Interviewer: This site on a DUF177 domain-containing protein from Campylobacterota mixes greasy side chains with charged ones, so a binder must cover the former without stranding the latter away from water.

The target sequence: MEINKSFQGLELKAKSNKLKDGTFIIEGKLQGNVEVECIKCLKTFNREVNEDVKFKIVKPPYKGFDEEYDIIEMEKFDPTELLKSEVESIKNDYNICNECKTEEFNKEF

The starting design, an 84-residue minibinder: ERETLELLLTIALRVRNIEDPIAKYLAYKRMAKMIEDMINEAKKEELKSILKELFGIMQPKYMGQYLENLEKVIEKLKEKIAQQ

Modelled complex:
Amino acid sequence: MEINKSFQGLELKAKSNKLKDGTFIIEGKLQGNVEVECIKCLKTFNREVNEDVKFKIVKPPYKGFDEEYDIIEMEKFDPTELLKSEVESIKNDYNICNECKTEEFNKEF
Amino acid sequence: ERETLELLLTIALRVRNIEDPIAKYLAYKRMAKMIEDMINEAKKEELKSILKELFGIMQPKYMGQYLENLEKVIEKLKEKIAQQ
């Protein structure tokens, strides 16, 4: 099954494969631009995202661990909900705008 | 140094405050990747040593352990910042 969903500038294009135990294996790309806030100056800017992603969608509770796939606990797989969670995770990442990044680089020399 | 540790603490506190458990876990993994990259780029052995300790703390043995590990990371960061 193919997935193509967009939320707030971020697109998930992936293939899903449902296993016999109800687990979904998701492999694809997360691409686009997400509006984020610089952690130093607090100004908004667009962060370019181009990442390969691998998810394993499991029903809670999940007691395992996987080094290759990100484990996502969902009672029912919802690609739109997953994409919204990715956008939130990106907004809470270490986001630094080009002006502040250049200033930090100069201070390190 | 102190500035780097303070930025990491800011990120860790933001991750702790995320209410969506899926987003929180994904943000936690992004923070671990950032620390790993910082280890590879750090010039000072003292900073590199601190970052390696934090990265080690963040490695869960099972899925739910990351919440406990996040609290330990926050405590360790506060401790190291106070020593600066």
């Amino acid at each position: 099954m193919e997935i193509n969903k967009s939320f707030q500038g971020l697109e998930l294009k992936a293939k899903s494969n449902k296993l016999k135990d109800g687990t979904f294996i998701i492999e694809g790309k997360l691409q686009g631009n997400v509006e984020v806030e610089c952690i130093k100056c607090l100004k908004t800017f667009n962060r370019e995202v181009n990442e390969d992603v691998k998810f394993k969608i499991v029903k809670p509770p999940y007691k395992g661990f996987d080094e290759e796939y990100d484990i996502i606990e969902m009672e029912k797989f919802d690609p739109t909900e997953l994409l919204k969670s990715e956008v939130e995770s990106i907004k809470n990442d270490y986001n630094i705008c080009n002006e502040c990044k250049t200033e930090e680089f100069n201070k390190e020399f | 140094e102190r500035e780097t540790l303070e930025l990491l603490l800011t990120i860790a506190l933001r991750v702790r405050n995320i209410e969506d458990p899926i987003a929180k876990y994904l943000a936690y993994k992004r923070m671990a990747k950032m620390i790993e990259d910082m280890i590879n780029e750090a010039k000072k052995e003292e900073l590199k040593s601190i970052l390696k300790e934090l990265f080690g703390i963040m490695q869960p043995k099972y899925m739910g352990q990351y919440l406990e590990n996040l609290e330990k990371v926050i405590e360790k960061l506060k401790e190291k910042i106070a020593q600066q």

How do they meet?

Designer: The binder's first helix lies against target I39, K40 and Y94, and its second runs along the target helix bearing S85, E86 and S89. Every structure and binding change here is a computed prediction, with nothing measured at the bench. Each design is compared with the working design, the best so far.

Interviewer: Would you expect R30D to loosen the binder's hold?

Designer: Yes, the predicted hold is far looser. In the second helix, binder R30 forms salt bridges with target E51 and E86 and a hydrogen bond with S89. Aspartate would bring negative charge to that acidic patch, a likely cause, though the variant has no reliable pose to inspect.

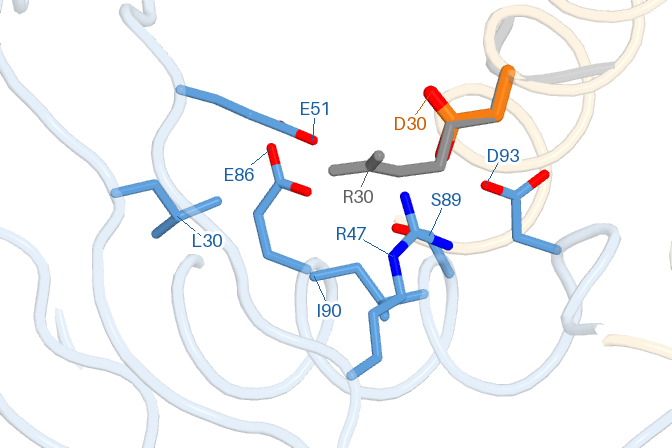
R30D overlaid on the earlier pose, with the old side chain gray, the new one orange and target residues, including E51, E86 and S89, blue. Each close-up shows one of several predicted models, with close polar atoms joined by dashes; a bond that most other predictions lack is treated as absent in the text.

Interviewer: Is R30S/M63E a gain or a loss for binding?

Designer: A large predicted loss. Binder S30 hydrogen-bonds to target D93 but makes neither of arginine's salt bridges, while position 63, in the fourth helix, still rests on target I71. The missing bridges are plausible culprits, but the two mutations aren't separated.

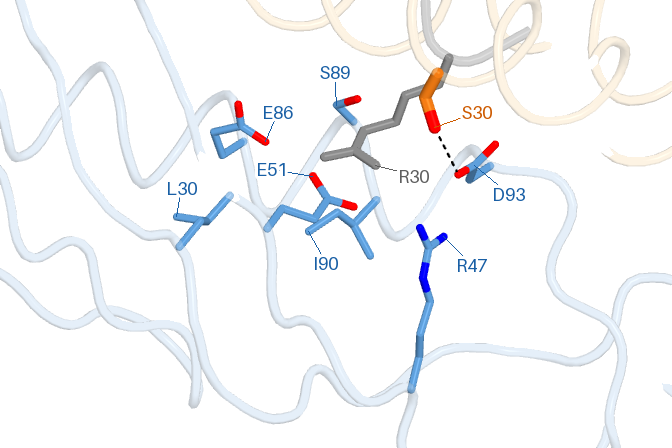
R30S near target E51, E86, S89 and D93.

Interviewer: Is binding preserved with E3K/L26F?

Designer: No, it is predicted to fall. In the first helix, binder E3 pairs with target K40, whereas lysine finds no lasting partner. In the second, binder F26 keeps leucine's contacts with target I72, S85 and E86 and adds F55. Binder T10 also leaves target I39. Either mutation could be responsible.

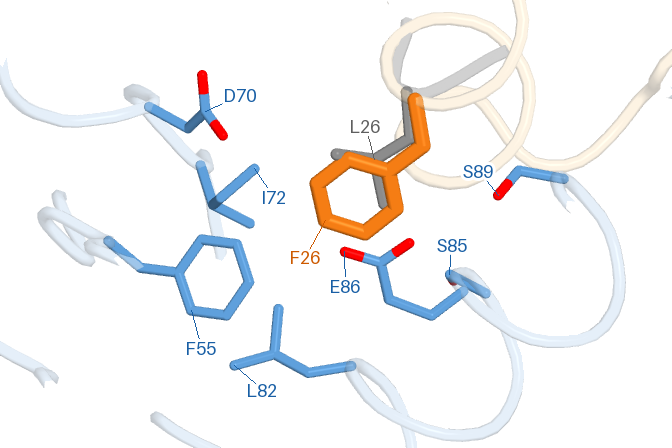
L26F among target F55, I72, S85 and E86.

Interviewer: Would you expect D20T/I22R to weaken the grip?

Designer: Yes, the modelled grip weakens. Binder D20, in the loop before the second helix, hydrogen-bonds to target S85, which threonine only grazes. Binder R22 keeps isoleucine's packing on target I72, M74 and S85, adding a salt bridge to E81 and a hydrogen bond to S85. Those bonds may not repay the lost one and the cost of partly burying a charge.

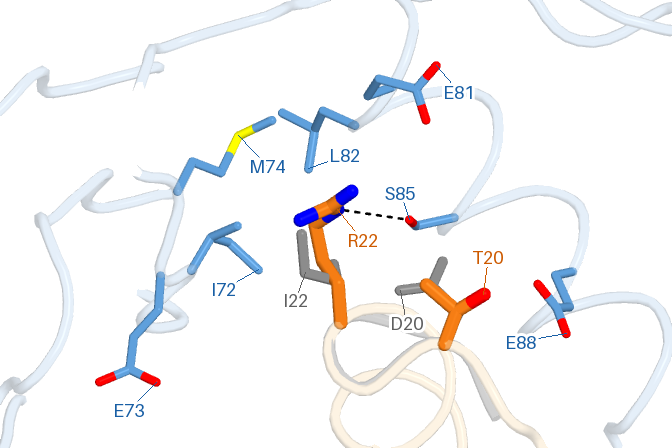
D20T/I22R beside target I72, M74, E81, S85 and E88.

Interviewer: In your view, is E3K/L26E a gain or a loss?

Designer: A large computed loss, with no dependable pose. Lysine removes the binder acid that pairs with target K40, and glutamate puts a charge where leucine lies against target I72 and E86. Repulsion at either spot is a reasonable guess.

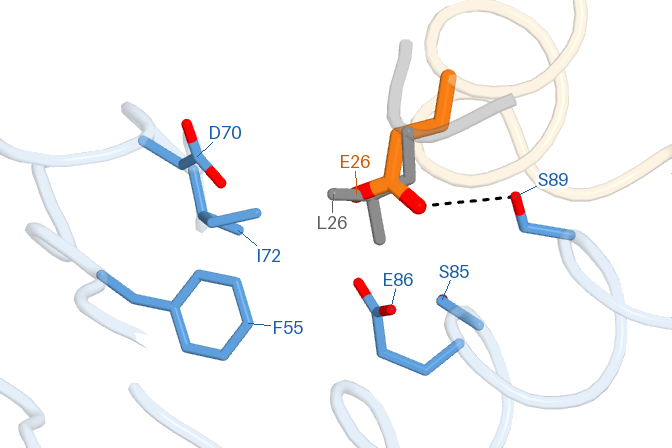
L26E with target D70, I72, S85 and E86.

Interviewer: Does binding survive R14L?

Designer: No, predicted binding drops sharply. Binder R14, in the first helix, only brushes target I39 and N92, yet the leucine variant cannot be placed with confidence. The contacts don't explain so large an effect.

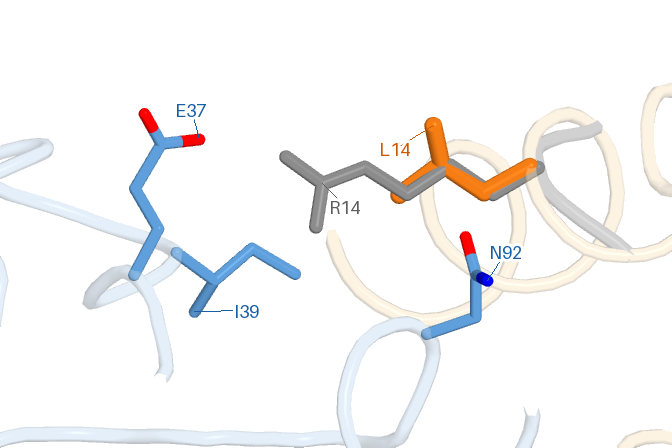
R14L overlaid on the earlier pose, near target E37, I39 and N92.

Interviewer: Would you expect M34T to loosen the hold?

Designer: No, it tightens the predicted hold. Binder M34, in the second helix, leans on target Y94. Threonine keeps that contact and adds a hydrogen bond to target D93, while binder M38 reaches target F109. A small hydroxyl-bearing side chain seems to suit a spot where an acid adjoins an aromatic ring. M34T enters the working design.

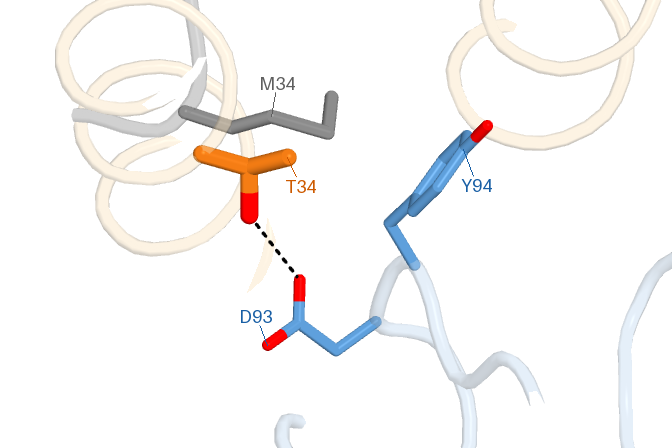
M34T beside target D93 and Y94.

Interviewer: Is R30Y a gain or a loss?

Designer: A loss, by prediction. Binder Y30 hydrogen-bonds to target E51 and E86 and still covers S89, I90 and D93. It reaches the same acids as arginine, but a neutral hydroxyl forms no salt bridges, which suggests that charge matters here as well as reach.

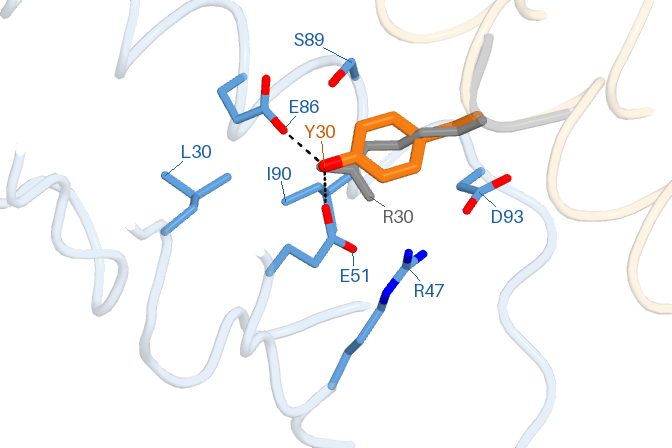
R30Y among target E51, E86, S89, I90 and D93.

Interviewer: Is binding preserved with M38F?

Designer: Yes, essentially preserved in the prediction. Binder M38, in the second helix, touches target Y94 and F109, while phenylalanine touches only Y94. Binder A42 and K43 also lose target F109, and binder L7 gains target K40. These shifts may roughly cancel, and methionine stays.

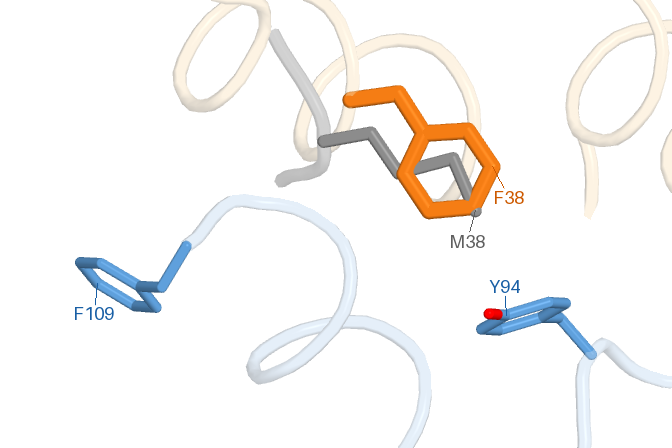
M38F next to target Y94 and F109.

Interviewer: Would you expect T4N/I11V to weaken the grip?

Designer: No, the computed grip strengthens. Both sit in the binder's first helix. N4 gives up threonine's hydrogen bond to target E104, and V11 meets target I39, D93 and Y94 just as isoleucine does. Elsewhere, binder L7 gains target K40 and binder K44 pairs with target E108, though binder M38 loses its packing. This comparison cannot assign credit, and both mutations join the working design.

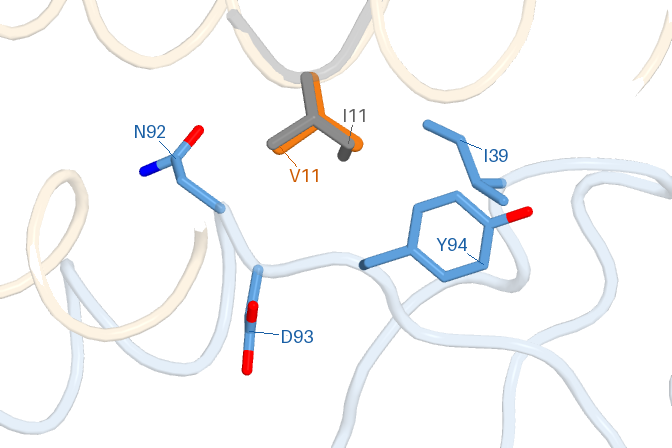
I11V against target I39, D93 and Y94.

Interviewer: Do you read K44A as a gain or a loss?

Designer: Seemingly neither, as the prediction is a wash. Alanine removes the salt bridge from binder loop residue K44 to target E108, and binder T10 slips off target I39. That bridge may be worth little, as is common where water competes for charges. The working design keeps lysine.

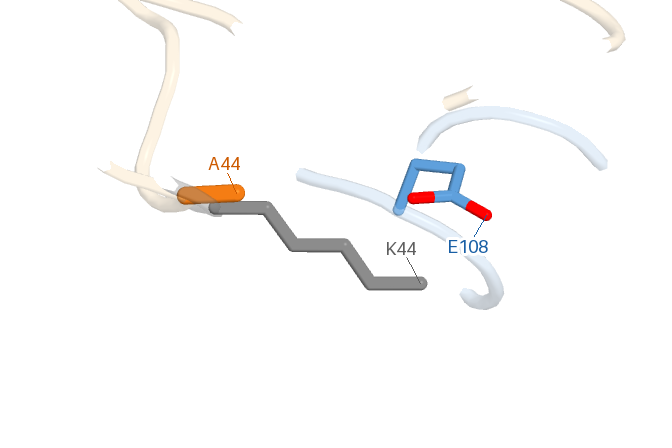
K44A near target E108.

Interviewer: Does binding hold up with A27L/K44R?

Designer: Yes, modelled binding is about the same. In the second helix, binder L27 extends alanine's contact with target S89 to N92 and D93, and binder R44 retains the bridge to target E108. Binder R14 gains target N92, but binder V11 loses target I39 and D93, and binder L7 loses target K40. Bulk on one helix may cost packing on the other. Neither mutation is kept.

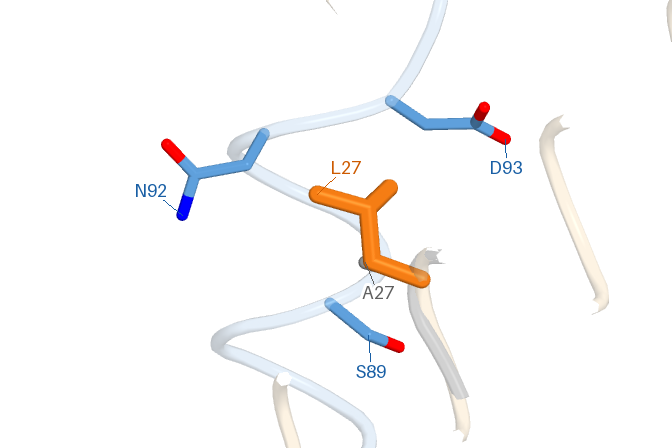
A27L beside target S89, N92 and D93.

Interviewer: Would you expect N4T to loosen the hold?

Designer: No, the hold is predicted to tighten. Binder N4 hardly engages the target, whereas threonine hydrogen-bonds to target E104 and E108 and lies against F109. Binder M38 regains target Y94 and F109, although binder K44 loses its salt bridge. Threonine returns to the working design, which now differs from the M34T design only by I11V. Since it ranks higher, valine earns credit of its own.

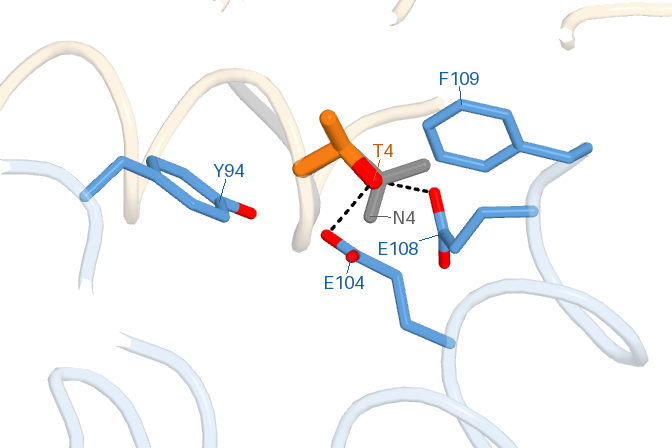
N4T among target Y94, E104, E108 and F109.

Interviewer: Is E3R/M38Q a gain or a loss?

Designer: A predicted loss. Binder E3 now bridges to target K40 and K107, while arginine sets a positive charge beside K40. Binder Q38 trades methionine's packing on target Y94 and F109 for a hydrogen bond to Y94, and binder T34 loses its bond to target D93. Repulsion and poorer packing could both contribute.

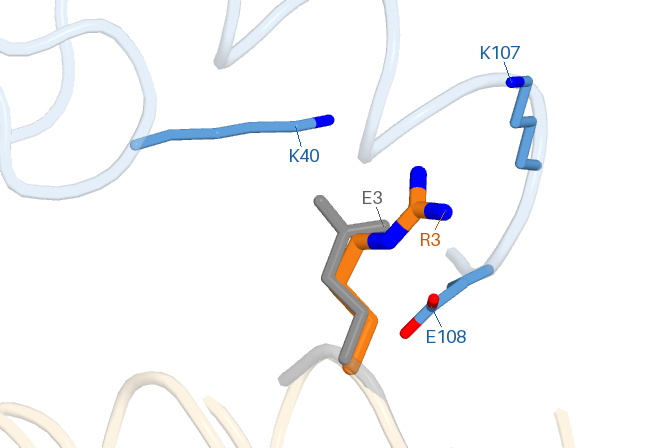
E3R near target K40, K107 and E108.

Interviewer: Is binding preserved with E1M?

Designer: Yes, computed binding is essentially unchanged. The binder's first residue hydrogen-bonds to target E108 through its backbone in both designs, which probably makes the side chain unimportant. Binder E3 loses its bridge to target K107 at no evident cost. Glutamate stays at position 1.

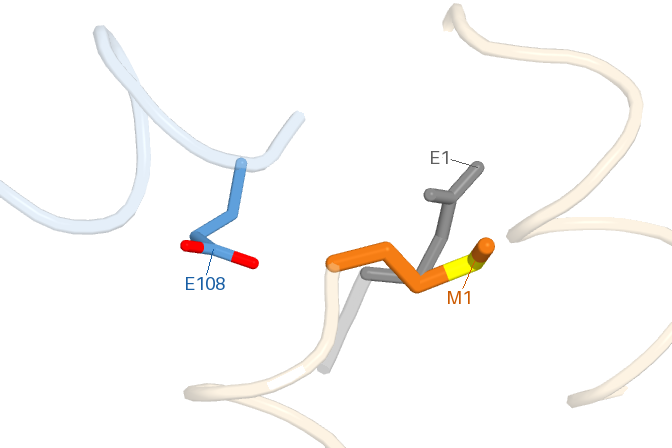
E1M beside target E108.

Interviewer: Would you expect L7I to weaken the grip?

Designer: Yes, the predicted grip is far weaker. Both side chains, in the binder's first helix, touch target I39, K40 and Y94. Around them, binder T4 loses target F109, binder V11 loses target I39, and binder R14 exchanges a salt bridge with target E37 for contact with I39. Isoleucine branches nearer the backbone, which may alter how the helix seats. Leucine stays.

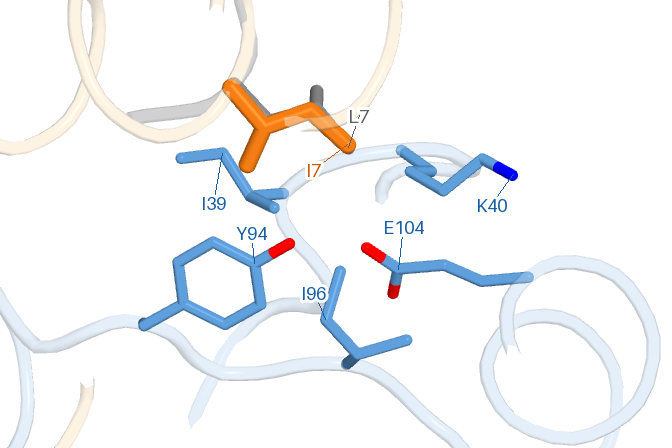
L7I against target I39, K40 and Y94.

Interviewer: In your view, is R14L/R30K a gain or a loss?

Designer: A large loss in the prediction, and the binder shifts position. Binder R14 bridges to target E37, and binder R30 to target E51 and E86, but neither replacement holds a stable contact. Binder T4 loses its partners too. Because R14L alone fares so badly in the starting design, this says little about lysine at position 30.

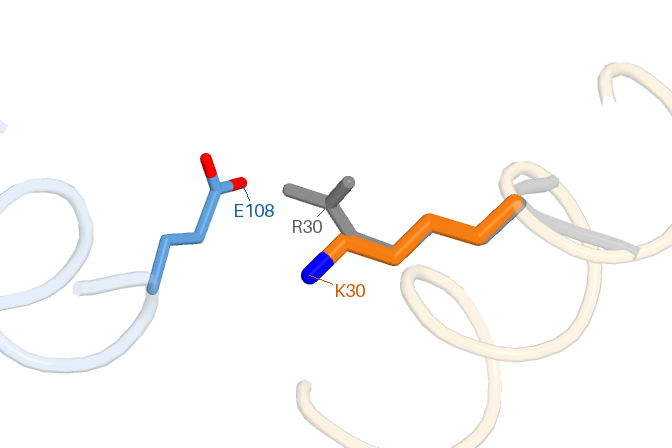
R30K with the old binder overlaid on the new pose and target E108 drawn.

Interviewer: Which design comes out best overall?

Designer: The one carrying I11V/M34T, predicted to bind far better than the start.

Its sequence: ERETLELLLTVALRVRNIEDPIAKYLAYKRMAKTIEDMINEAKKEELKSILKELFGIMQPKYMGQYLENLEKVIEKLKEKIAQQ

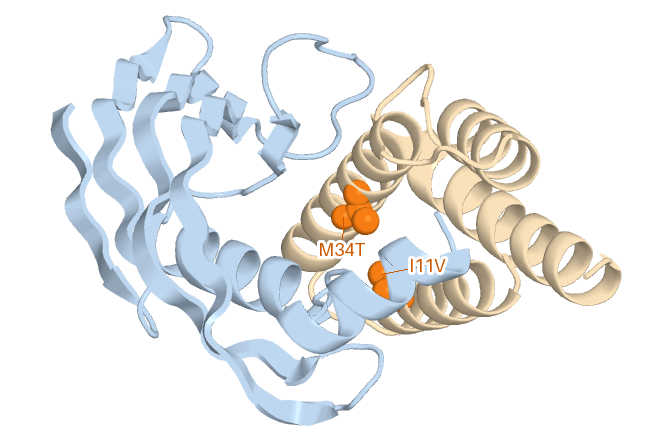
The whole final complex, with the target pale blue, the binder pale orange and the I11V/M34T side chains as orange spheres.

Interviewer: What does this target want from a binder?

Designer: On the binder's second helix, the predictions favor arginine at 30, facing target E51 and E86, and threonine at 34, beside target D93 and Y94. Nonpolar residues at binder positions 22, 26 and 38 also look preferable, though that evidence comes from paired mutations.

On the first helix, they favor leucine at 7 and valine at 11 against target I39 and Y94, threonine at 4 for target E104, E108 and F109, and arginine at 14 near target E37. An acid at binder position 3 probably suits target K40, although it is never changed alone.

They argue against aspartate or tyrosine at binder position 30, leucine at 14, and even so modest a swap as isoleucine at 7. Binder positions 1 and 44 tolerate the replacements tried, and extra bulk at 27 or 38 brings no predicted gain in these designs.